# Mutations in a minibinder directed at a head completion/stabilization protein

The target was a head completion/stabilization protein from an uncultured *Desulfobacter* species, and the sequence used may represent one domain of it.

Target sequence: MSFTGFSDQIDSQTVVGNTSFYPEINLSAFQASYRLPGEYREDMLIDRLKLAITWANGELADWQAEKAAEGIMNIGDILPDDLPAWGNPLVLLYLRAVSCKAKAFLLADYATMLRKSDAQSDAMEADETAGRWHRMASDAINQIQGKTNIHAEAL

The 64-residue, four-helix minibinder began as: MSSYFSDEIFDEVFDAVDAVVNGEISNEEYAEIIRSVVKRAPDDPMLRQFFGPEALEQEREERQ

Predicted complex (target, then binder):
Amino acid sequence: MSFTGFSDQIDSQTVVGNTSFYPEINLSAFQASYRLPGEYREDMLIDRLKLAITWANGELADWQAEKAAEGIMNIGDILPDDLPAWGNPLVLLYLRAVSCKAKAFLLADYATMLRKSDAQSDAMEADETAGRWHRMASDAINQIQGKTNIHAEAL
Amino acid sequence: MSSYFSDEIFDEVFDAVDAVVNGEISNEEYAEIIRSVVKRAPDDPMLRQFFGPEALEQEREERQ
């Protein structure tokens, strides 16, 4: 059994950087907000958050270009008139997309560890759960772009 | 052991986000929900991380 407890102490100031258009991800906020099935090394958490940011920014690349052409240089500046800036739903949706995607990646990593320890039914459950988190991430990306995301029936 | 003591707060915030983007509630109703959440848990570590300490500090000062 692999144990990585030596780096489970995460600095509250650690951030995963982003472009100027999108918010940075606070590592301790991610860990506190998105329940993980075990302890992960800090470098693993950072790596999976970077993969999630790369994915999210790639999905939004055309949308971001449209906003930049309008002179919008930060997602937080896209604020409906009667909403407070700190409760901006687009910022919250972006953080949800990145966090859900990172969690999906981390659950897949956890499933691999479970197979190595011969806990195969738990590994299958972790993979199935990862699929749901991938879908939640994609849904948040669609909501940012203004696509309909309400109660679509399964095919 | 994970720190899931804020799951209900997170669910409430993102249920409100889903509702406002789907047009189920107005922008004004969304803002009231978010303000209510912040007032009920001004020291919640997840709210501090997502909304920033300056926004939470303003709420605390206004309560005085």
């Amino acid at each position: 059994m692999s144990f990585t407890g030596f780096s489970d102490q995460i600095d509250s100031q650690t951030v995963v950087g982003n472009t100027s258009f999108y918010p940075e991800i606070n590592l301790s906020a991610f860990q506190a907000s998105y329940r993980l099935p075990g302890e992960y090394r800090e470098d693993m958490l950072i790596d999976r958050l970077k993969l999630a940011i790369t994915w999210a920014n790639g999905e939004l690349a055309d949308w971001q270009a449209e906003k930049a052409a309008e002179g919008i240089m930060n997602i937080g500046d896209i604020l409906p008139d009667d909403l407070p800036a700190w409760g901006n739903p687009l910022v919250l949706l972006y953080l949800r997309a990145v966090s859900c995607k990172a969690k999906a990646f981390l659950l897949a990593d956890y499933a691999t560890m479970l197979r190595k320890s011969d806990a195969q039914s738990d590994a299958m459950e972790a993979d199935e759960t990862a699929g749901r988190w991938h879908r939640m991430a994609s849904d948040a990306i669609n909501q940012i772009q203004g696509k309909t995301n309400i109660h679509a029936e399964a095919l | 052991m994970s720190s899931y003591f804020s799951d209900e707060i997170f669910d409430e915030v993102f249920d409100a986000v889903d509702a406002v983007v789907n047009g189920e509630i107005s922008n004004e109703e969304y803002a009231e929900i978010i303000r209510s959440v912040v007032k009920r848990a001004p020291d919640d570590p997840m709210l501090r991380q997502f909304f920033g300490p300056e926004a939470l500090e303003q709420e605390r000062e206004e309560r005085q």

The site comprised the target's helical stretch from Ser28 to Ser33, a loop containing Leu83 and Trp86, a largely nonpolar helical face from Pro89 to Arg96, and neighbouring surfaces. All structures and changes in binding were computational predictions, and none was confirmed by measurement. Each design was compared with the parent sequence, meaning the best one obtained up to that point.

## p.Gln49Leu + p.Glu59Ala

If p.Gln49Leu + p.Glu59Ala were introduced, binding would probably be improved. In helix 3, Gln49 had touched target Ala29, whereas leucine also reached Phe30 and Tyr34, a patch plausibly better suited to a hydrocarbon than to an amide. Position 59 in helix 4 made no persistent contact in either form. Binder Arg48 gained a hydrogen bond to target Ser28, and binder Phe50 met Arg96. This design became the parent sequence.

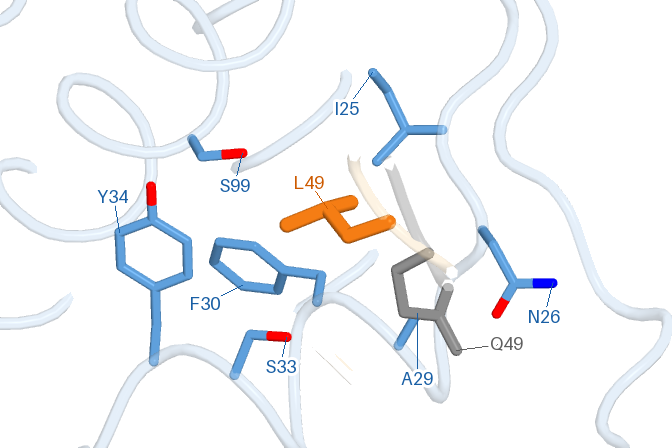
p.Gln49Leu near target Ala29, Phe30 and Tyr34, with the earlier binder overlaid on the new pose (old side chain gray, new orange, target residues blue). Here and below, any dashes link polar atoms that lie close in one sampled model; the discussion ignores those that don't recur across predictions.

## p.Asn27Phe + p.Pro45Ile

Predicted affinity following p.Asn27Phe + p.Pro45Ile turned out far lower. Asn27 in helix 2 had only grazed target Pro80, while Pro45 in helix 3 had rested against Ala32. No reliable complex was obtained, so the new contacts were unknown. Either added bulk or the loss of proline's backbone constraint could have contributed, and both mutations were discarded.

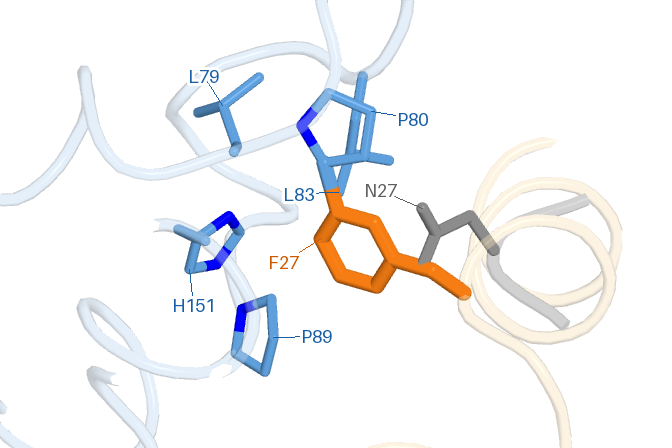
p.Asn27Phe near target Pro80, Leu83 and Pro89.

## p.Asn27Glu + p.Tyr30Ala

When p.Asn27Glu + p.Tyr30Ala was applied, association was predicted to weaken greatly. Tyr30 in helix 2 had lain against target Leu83 and Pro89 and hydrogen-bonded to the Gly87 backbone. Alanine offers neither the ring nor the hydroxyl, a likely cost, although glutamate also added a charge near target Pro80. The binder could not be placed with confidence, and the parent sequence stood.

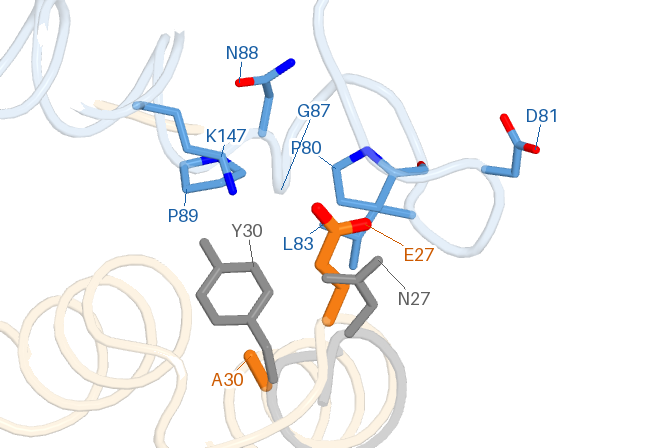
p.Tyr30Ala + p.Asn27Glu overlaid on the earlier pose, near target Pro80, Leu83, Gly87 and Pro89.

## p.Met46Tyr + p.Arg48Val

With p.Met46Tyr + p.Arg48Val in helix 3, binding would probably be compromised. Tyrosine retained methionine's contact with target Ser33, hydrogen-bonded to its backbone and reached Tyr34. Valine still touched target Ala29 but could not reproduce arginine's hydrogen bond to Ser28, and binder Phe50 lost Arg96. These losses may have outweighed the gains, and the pair was not kept.

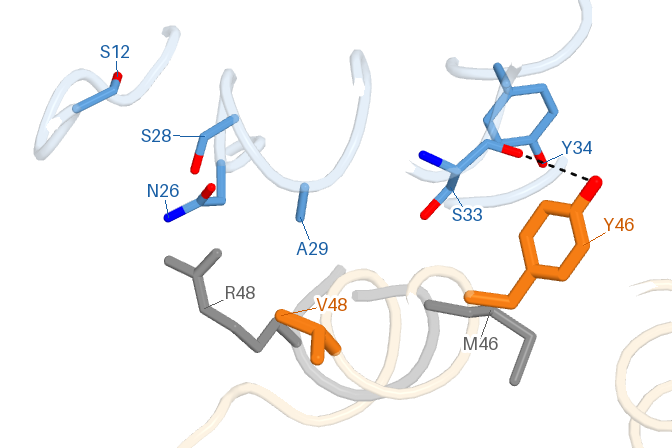
p.Arg48Val + p.Met46Tyr near target Ser28, Ala29, Ser33 and Tyr34.

## p.Phe5Met + p.Val21Leu

Computed affinity following p.Phe5Met + p.Val21Leu came out higher. Val21 in helix 1 had scarcely reached target Pro89 and Leu93, whereas the longer leucine settled against Pro89 and Leu90, presumably burying more nonpolar surface. In the N-terminal loop, Met5 gave up phenylalanine's contact with target Ser33 without finding a stable replacement. Both mutations entered the parent sequence.

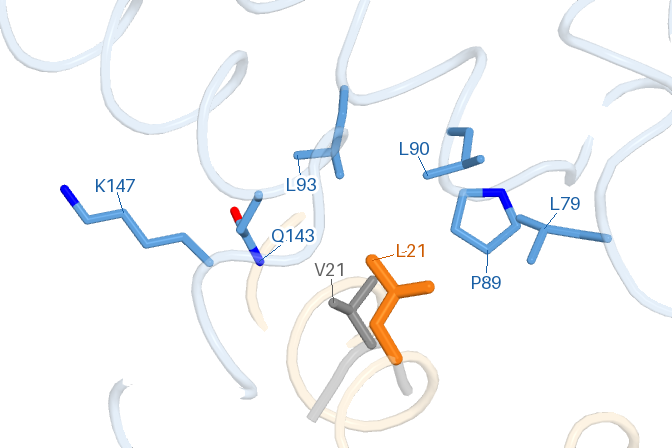
p.Val21Leu near target Pro89, Leu90 and Leu93.

## p.Ala31Leu + p.Ala55Gly

When p.Ala31Leu + p.Ala55Gly was applied, the modelled interaction strengthened. Ala31 in helix 2 had made only marginal contact with target Leu83; leucine spanned Leu83, Pro84 and Trp86, apparently complementing this hydrophobic loop. In helix 4, Gly55 largely relinquished alanine's contact with Trp86, which binder Gln58 now touched. Binder Phe10 gained target Cys100, while Val20 and Tyr30 lost Pro89 and the Pro45 backbone lost its hydrogen bond to Ser33. The pair was carried forward.

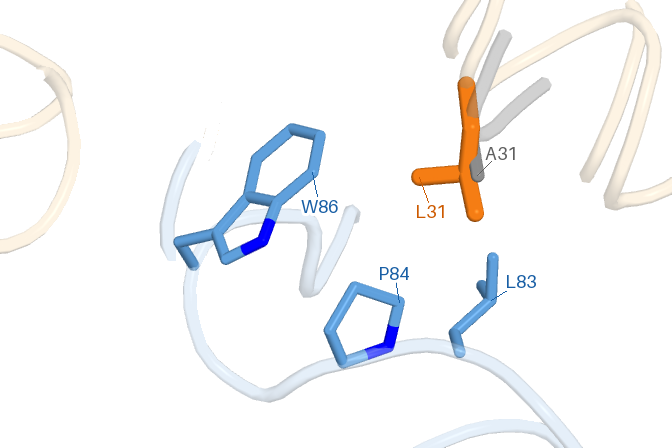
p.Ala31Leu beside target Leu83, Pro84 and Trp86.

## p.Tyr30Arg + p.Ala59Glu

If p.Tyr30Arg + p.Ala59Glu were made, binding would probably be severely compromised. Tyr30 had fitted against target Leu83 and Gly87, hydrogen-bonding to the latter's backbone, and Ala59 had by now come to rest on Trp86. Both mutations put charges at largely nonpolar contacts, which may explain why no dependable arrangement emerged. The parent sequence was retained.

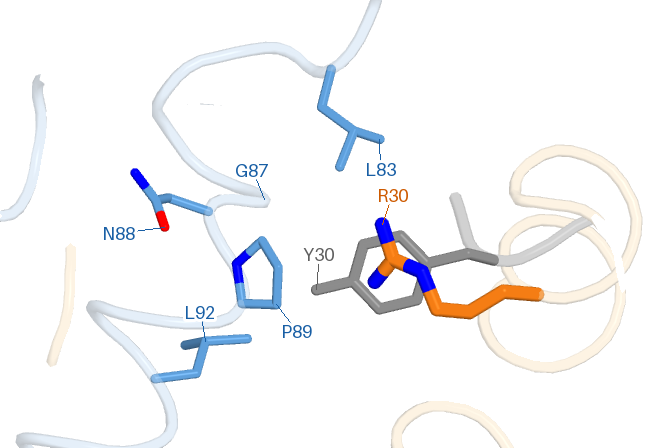
p.Tyr30Arg overlaid on the earlier pose, near target Leu83, Gly87 and Pro89.

## p.Leu49Met + p.Ala59Lys

Affinity following p.Leu49Met + p.Ala59Lys was predicted to be much lower. Methionine kept leucine's contact with target Ala29 but exchanged Phe30 for Leu95, and lysine did not maintain alanine's contact with Trp86. The binder shifted, separating its Phe10 from target Cys100 and Met136 and loosening Tyr30 at Gly87. A long, charged side chain may have been ill-suited beside Trp86, though its effect was not isolated. Neither mutation was adopted.

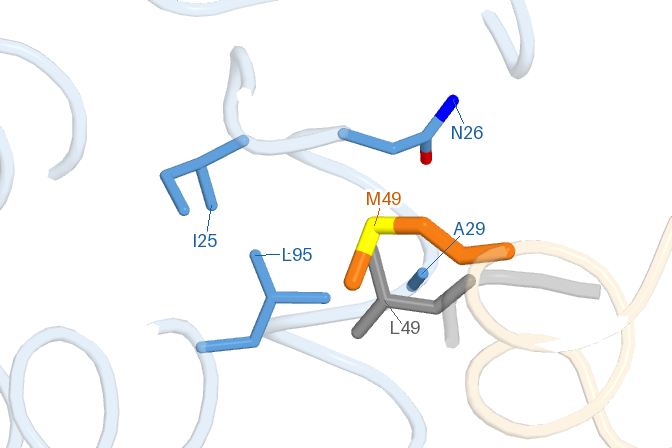
p.Leu49Met near target Ala29 and Leu95, with the earlier binder overlaid on the new pose.

## p.Met1Ser + p.Phe10Met

When p.Met1Ser + p.Phe10Met was applied, the association was computed to strengthen. Phe10 in helix 1 had contacted target Arg96, Cys100 and Met136, whereas methionine only brushed Arg96. Ser1 lightly touched target Glu125, where Met1 had lacked a steady partner. Binder Val17 lost Leu92, but Met5 now lay against target Trp133 and Met136. The benefit may therefore have been indirect, with removal of the ring letting the N-terminal loop settle. This became the parent sequence.

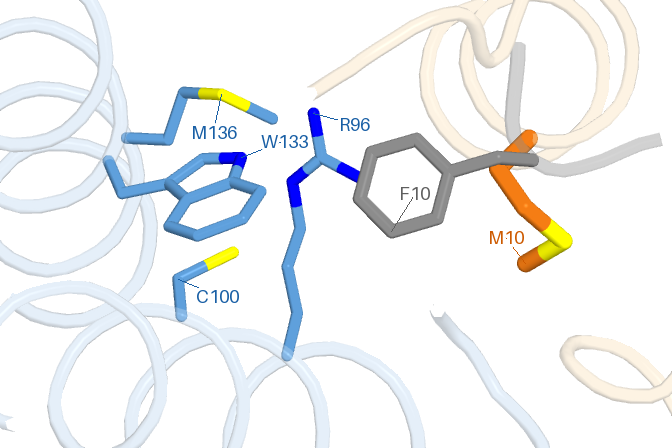
p.Phe10Met near target Arg96, Cys100, Trp133 and Met136.

## p.Met46Tyr + p.Phe50Val

Were p.Met46Tyr + p.Phe50Val introduced, binding would be expected to suffer. Tyr46 again added target Tyr34 to the Ser33 contact. In helix 3, Val50 retained Leu92 and Leu95 but fell short of Arg96, which phenylalanine had reached. Binder Met5 also left Trp133 and Met136. A salt bridge from binder Asp7 to target Arg35 and added helix 1 packing apparently did not compensate, so the design was set aside.

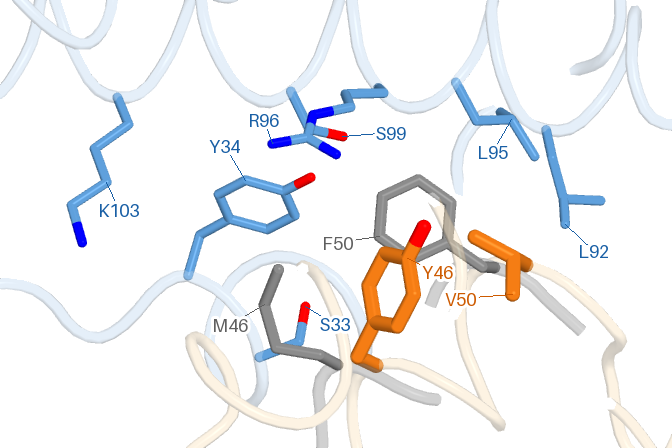
p.Phe50Val + p.Met46Tyr near target Ser33, Tyr34, Leu92, Leu95 and Arg96.

## p.Asn22Arg + p.Ala59Glu

Modelled affinity following p.Asn22Arg + p.Ala59Glu fell sharply. Position 22 in helix 1 had no lasting contact before or after, and glutamate still touched target Trp86. Binder Tyr4 lost target Pro37, Leu107 and Thr129, although Val20 regained Pro89 and the backbone at 45 and 46 hydrogen-bonded to Ser33. Contacts at the mutated positions did not explain the decline, but charge beside Trp86 was again a possible cause. The parent sequence was unchanged.

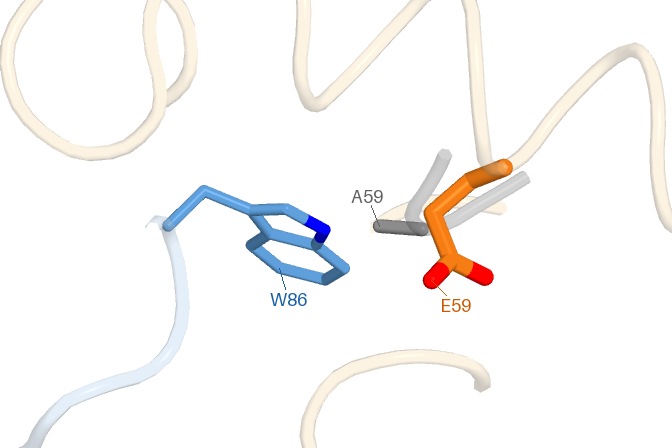
p.Ala59Glu beside target Trp86.

## p.Phe14Met + p.Phe50Val

When p.Phe14Met + p.Phe50Val was applied, binding was expected to weaken markedly. Phe14 in helix 1 had covered target Leu92, Leu93 and Arg96; methionine lost Leu93. Val50 again missed Arg96, and binder Met5 detached from Trp133 and Met136. Despite a new salt bridge from binder Asp11 to Arg96, removing both rings probably left this face poorly covered. The pair was rejected.

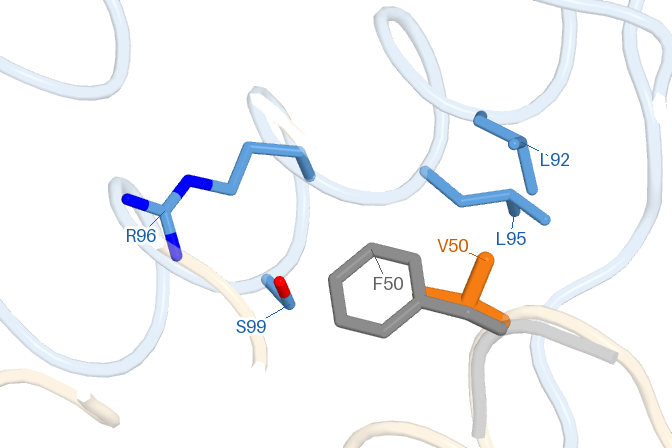
p.Phe50Val near target Leu92, Leu95 and Arg96.

## p.Phe14Tyr + p.Phe51Arg

If p.Phe14Tyr + p.Phe51Arg were made, binding would probably be greatly impaired. Tyr14 hydrogen-bonded to the target Leu92 backbone but lost Leu93. Phe51 in helix 3 had bridged target Trp86 and Leu92, whereas arginine merely skimmed Ala85, suggesting that this hydrophobic niche did not accommodate charge. The binder moved, gaining some helix 1 contacts while its Tyr4 left target Pro37, Leu107 and Thr129. Neither mutation was retained.

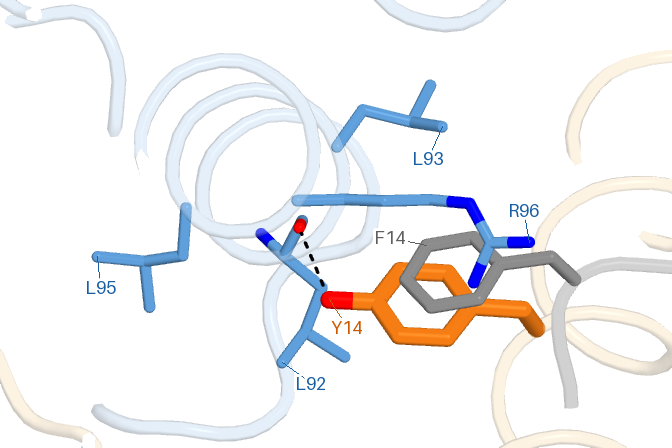
p.Phe14Tyr near target Leu92, Leu93 and Arg96.

## p.Phe14Gln + p.Val17Asn

Predicted affinity following p.Phe14Gln + p.Val17Asn was far lower. Phe14 and Val17, a turn apart in helix 1, had together covered target Pro89, Leu92, Leu93 and Arg96. Amides are costly to bury without hydrogen-bonding partners, a plausible reason why no credible binding mode was found. The parent sequence remained in place.

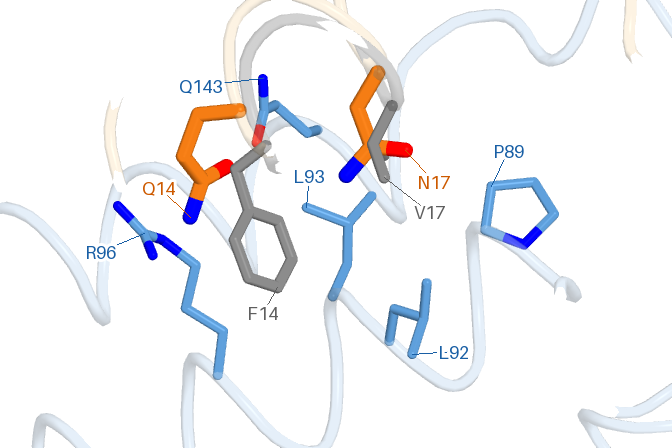
p.Phe14Gln + p.Val17Asn overlaid on the earlier pose, near target Pro89, Leu92, Leu93 and Arg96.

## p.Phe14Ile + p.Leu49Tyr

When p.Phe14Ile + p.Leu49Tyr was applied, the modelled association weakened. Tyr49 kept leucine's contacts with target Ala29, Phe30 and Ser33, extended to Tyr34 and Leu95, and hydrogen-bonded to Ser99. Ile14, however, retained only Arg96, and binder Tyr4 again lost Pro37, Leu107 and Thr129. These losses may have outweighed the gains here and elsewhere, leaving the merit of Tyr49 unresolved. The design was not pursued.

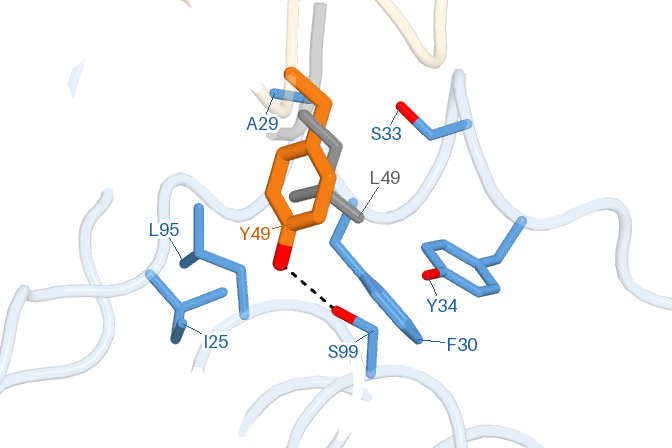
p.Leu49Tyr near target Ala29, Phe30, Tyr34, Leu95 and Ser99.

## p.Ile34Tyr + p.Arg48Thr

With p.Ile34Tyr + p.Arg48Thr, binding would probably be diminished. In helix 2, tyrosine added target Leu92 to isoleucine's contact with Trp86. Thr48 touched target Ala29 but, presumably being too short, lost arginine's hydrogen bond to Ser28. Binder Val17 regained Leu92 and the Met46 backbone bonded to Ser33, while Tyr4 lost the same contacts as before. Both mutations were dropped.

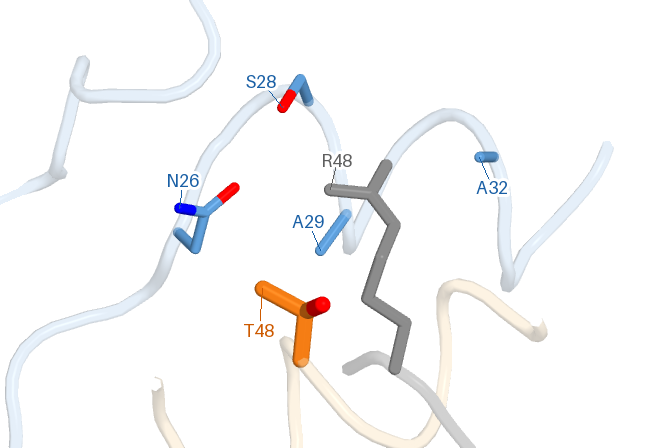
p.Arg48Thr near target Ser28, Ala29 and Ala32.

## p.Met46Asn + p.Phe51Tyr

Affinity following p.Met46Asn + p.Phe51Tyr was computed to be much lower. Met46 had rested on target Ser33, and Phe51 on Trp86 and Leu92. No trustworthy complex was obtained. A shorter, polar residue at 46 or a hydroxyl in the hydrophobic niche at 51 could each have been responsible, and the parent sequence was kept.

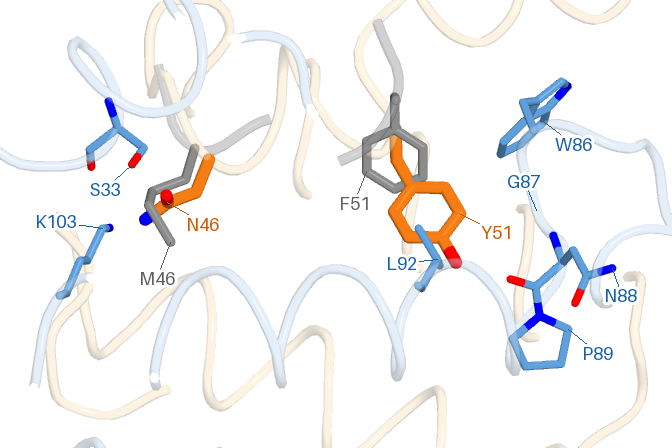
p.Phe51Tyr + p.Met46Asn overlaid on the earlier pose, near target Ser33, Trp86 and Leu92.

## The resulting design and the preferences of the target

The best design carried p.Met1Ser + p.Phe5Met + p.Phe10Met + p.Val21Leu + p.Ala31Leu + p.Gln49Leu + p.Ala55Gly + p.Glu59Ala. It had a confidently modelled interface and was predicted to bind far better than the starting binder.

Final sequence: SSSYMSDEIMDEVFDAVDAVLNGEISNEEYLEIIRSVVKRAPDDPMLRLFFGPEGLEQAREERQ

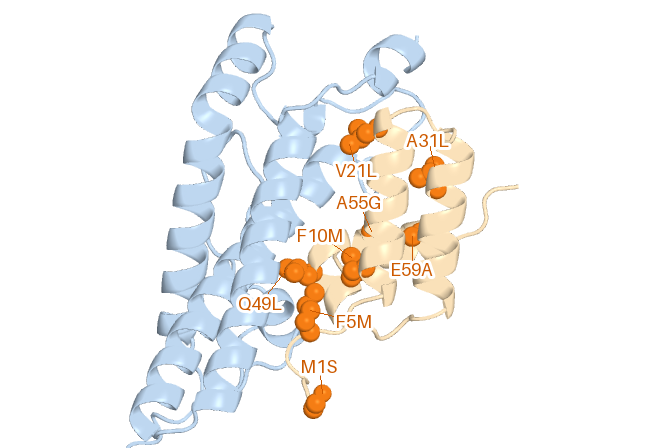
The final complex, with the target in pale blue, the binder in pale orange and side chains differing from the start as orange spheres.

Because mutations were made in pairs, individual preferences remained inferences. The predictions favored a hydrophobic centre, with binder Phe14, Val17, Leu21 and Phe50 covering the target face from Pro89 to Arg96, and Phe51 spanning Trp86 and Leu92. Around the target's Leu83–Gly87 loop, they favored nonpolar Leu31 and Ile34, a small uncharged residue at 59, and Tyr30 for its ring and hydrogen bond. Along target Ser28–Ser33, they favored Met46, Leu49 and the long hydrogen-bond donor Arg48. In the N-terminal loop, they favored aromatic Tyr4 against target Pro37, Leu107 and Thr129, and nonpolar Met5 against Trp133 and Met136.

The predictions argued against replacing the binder's aromatic residues at 14, 30, 50 and 51, shortening Arg48, or placing charge at 51 or 59 beside target Trp86. They also argued against gaining a local contact or hydrogen bond at the expense of the central packing or the N-terminal loop's hold on the target.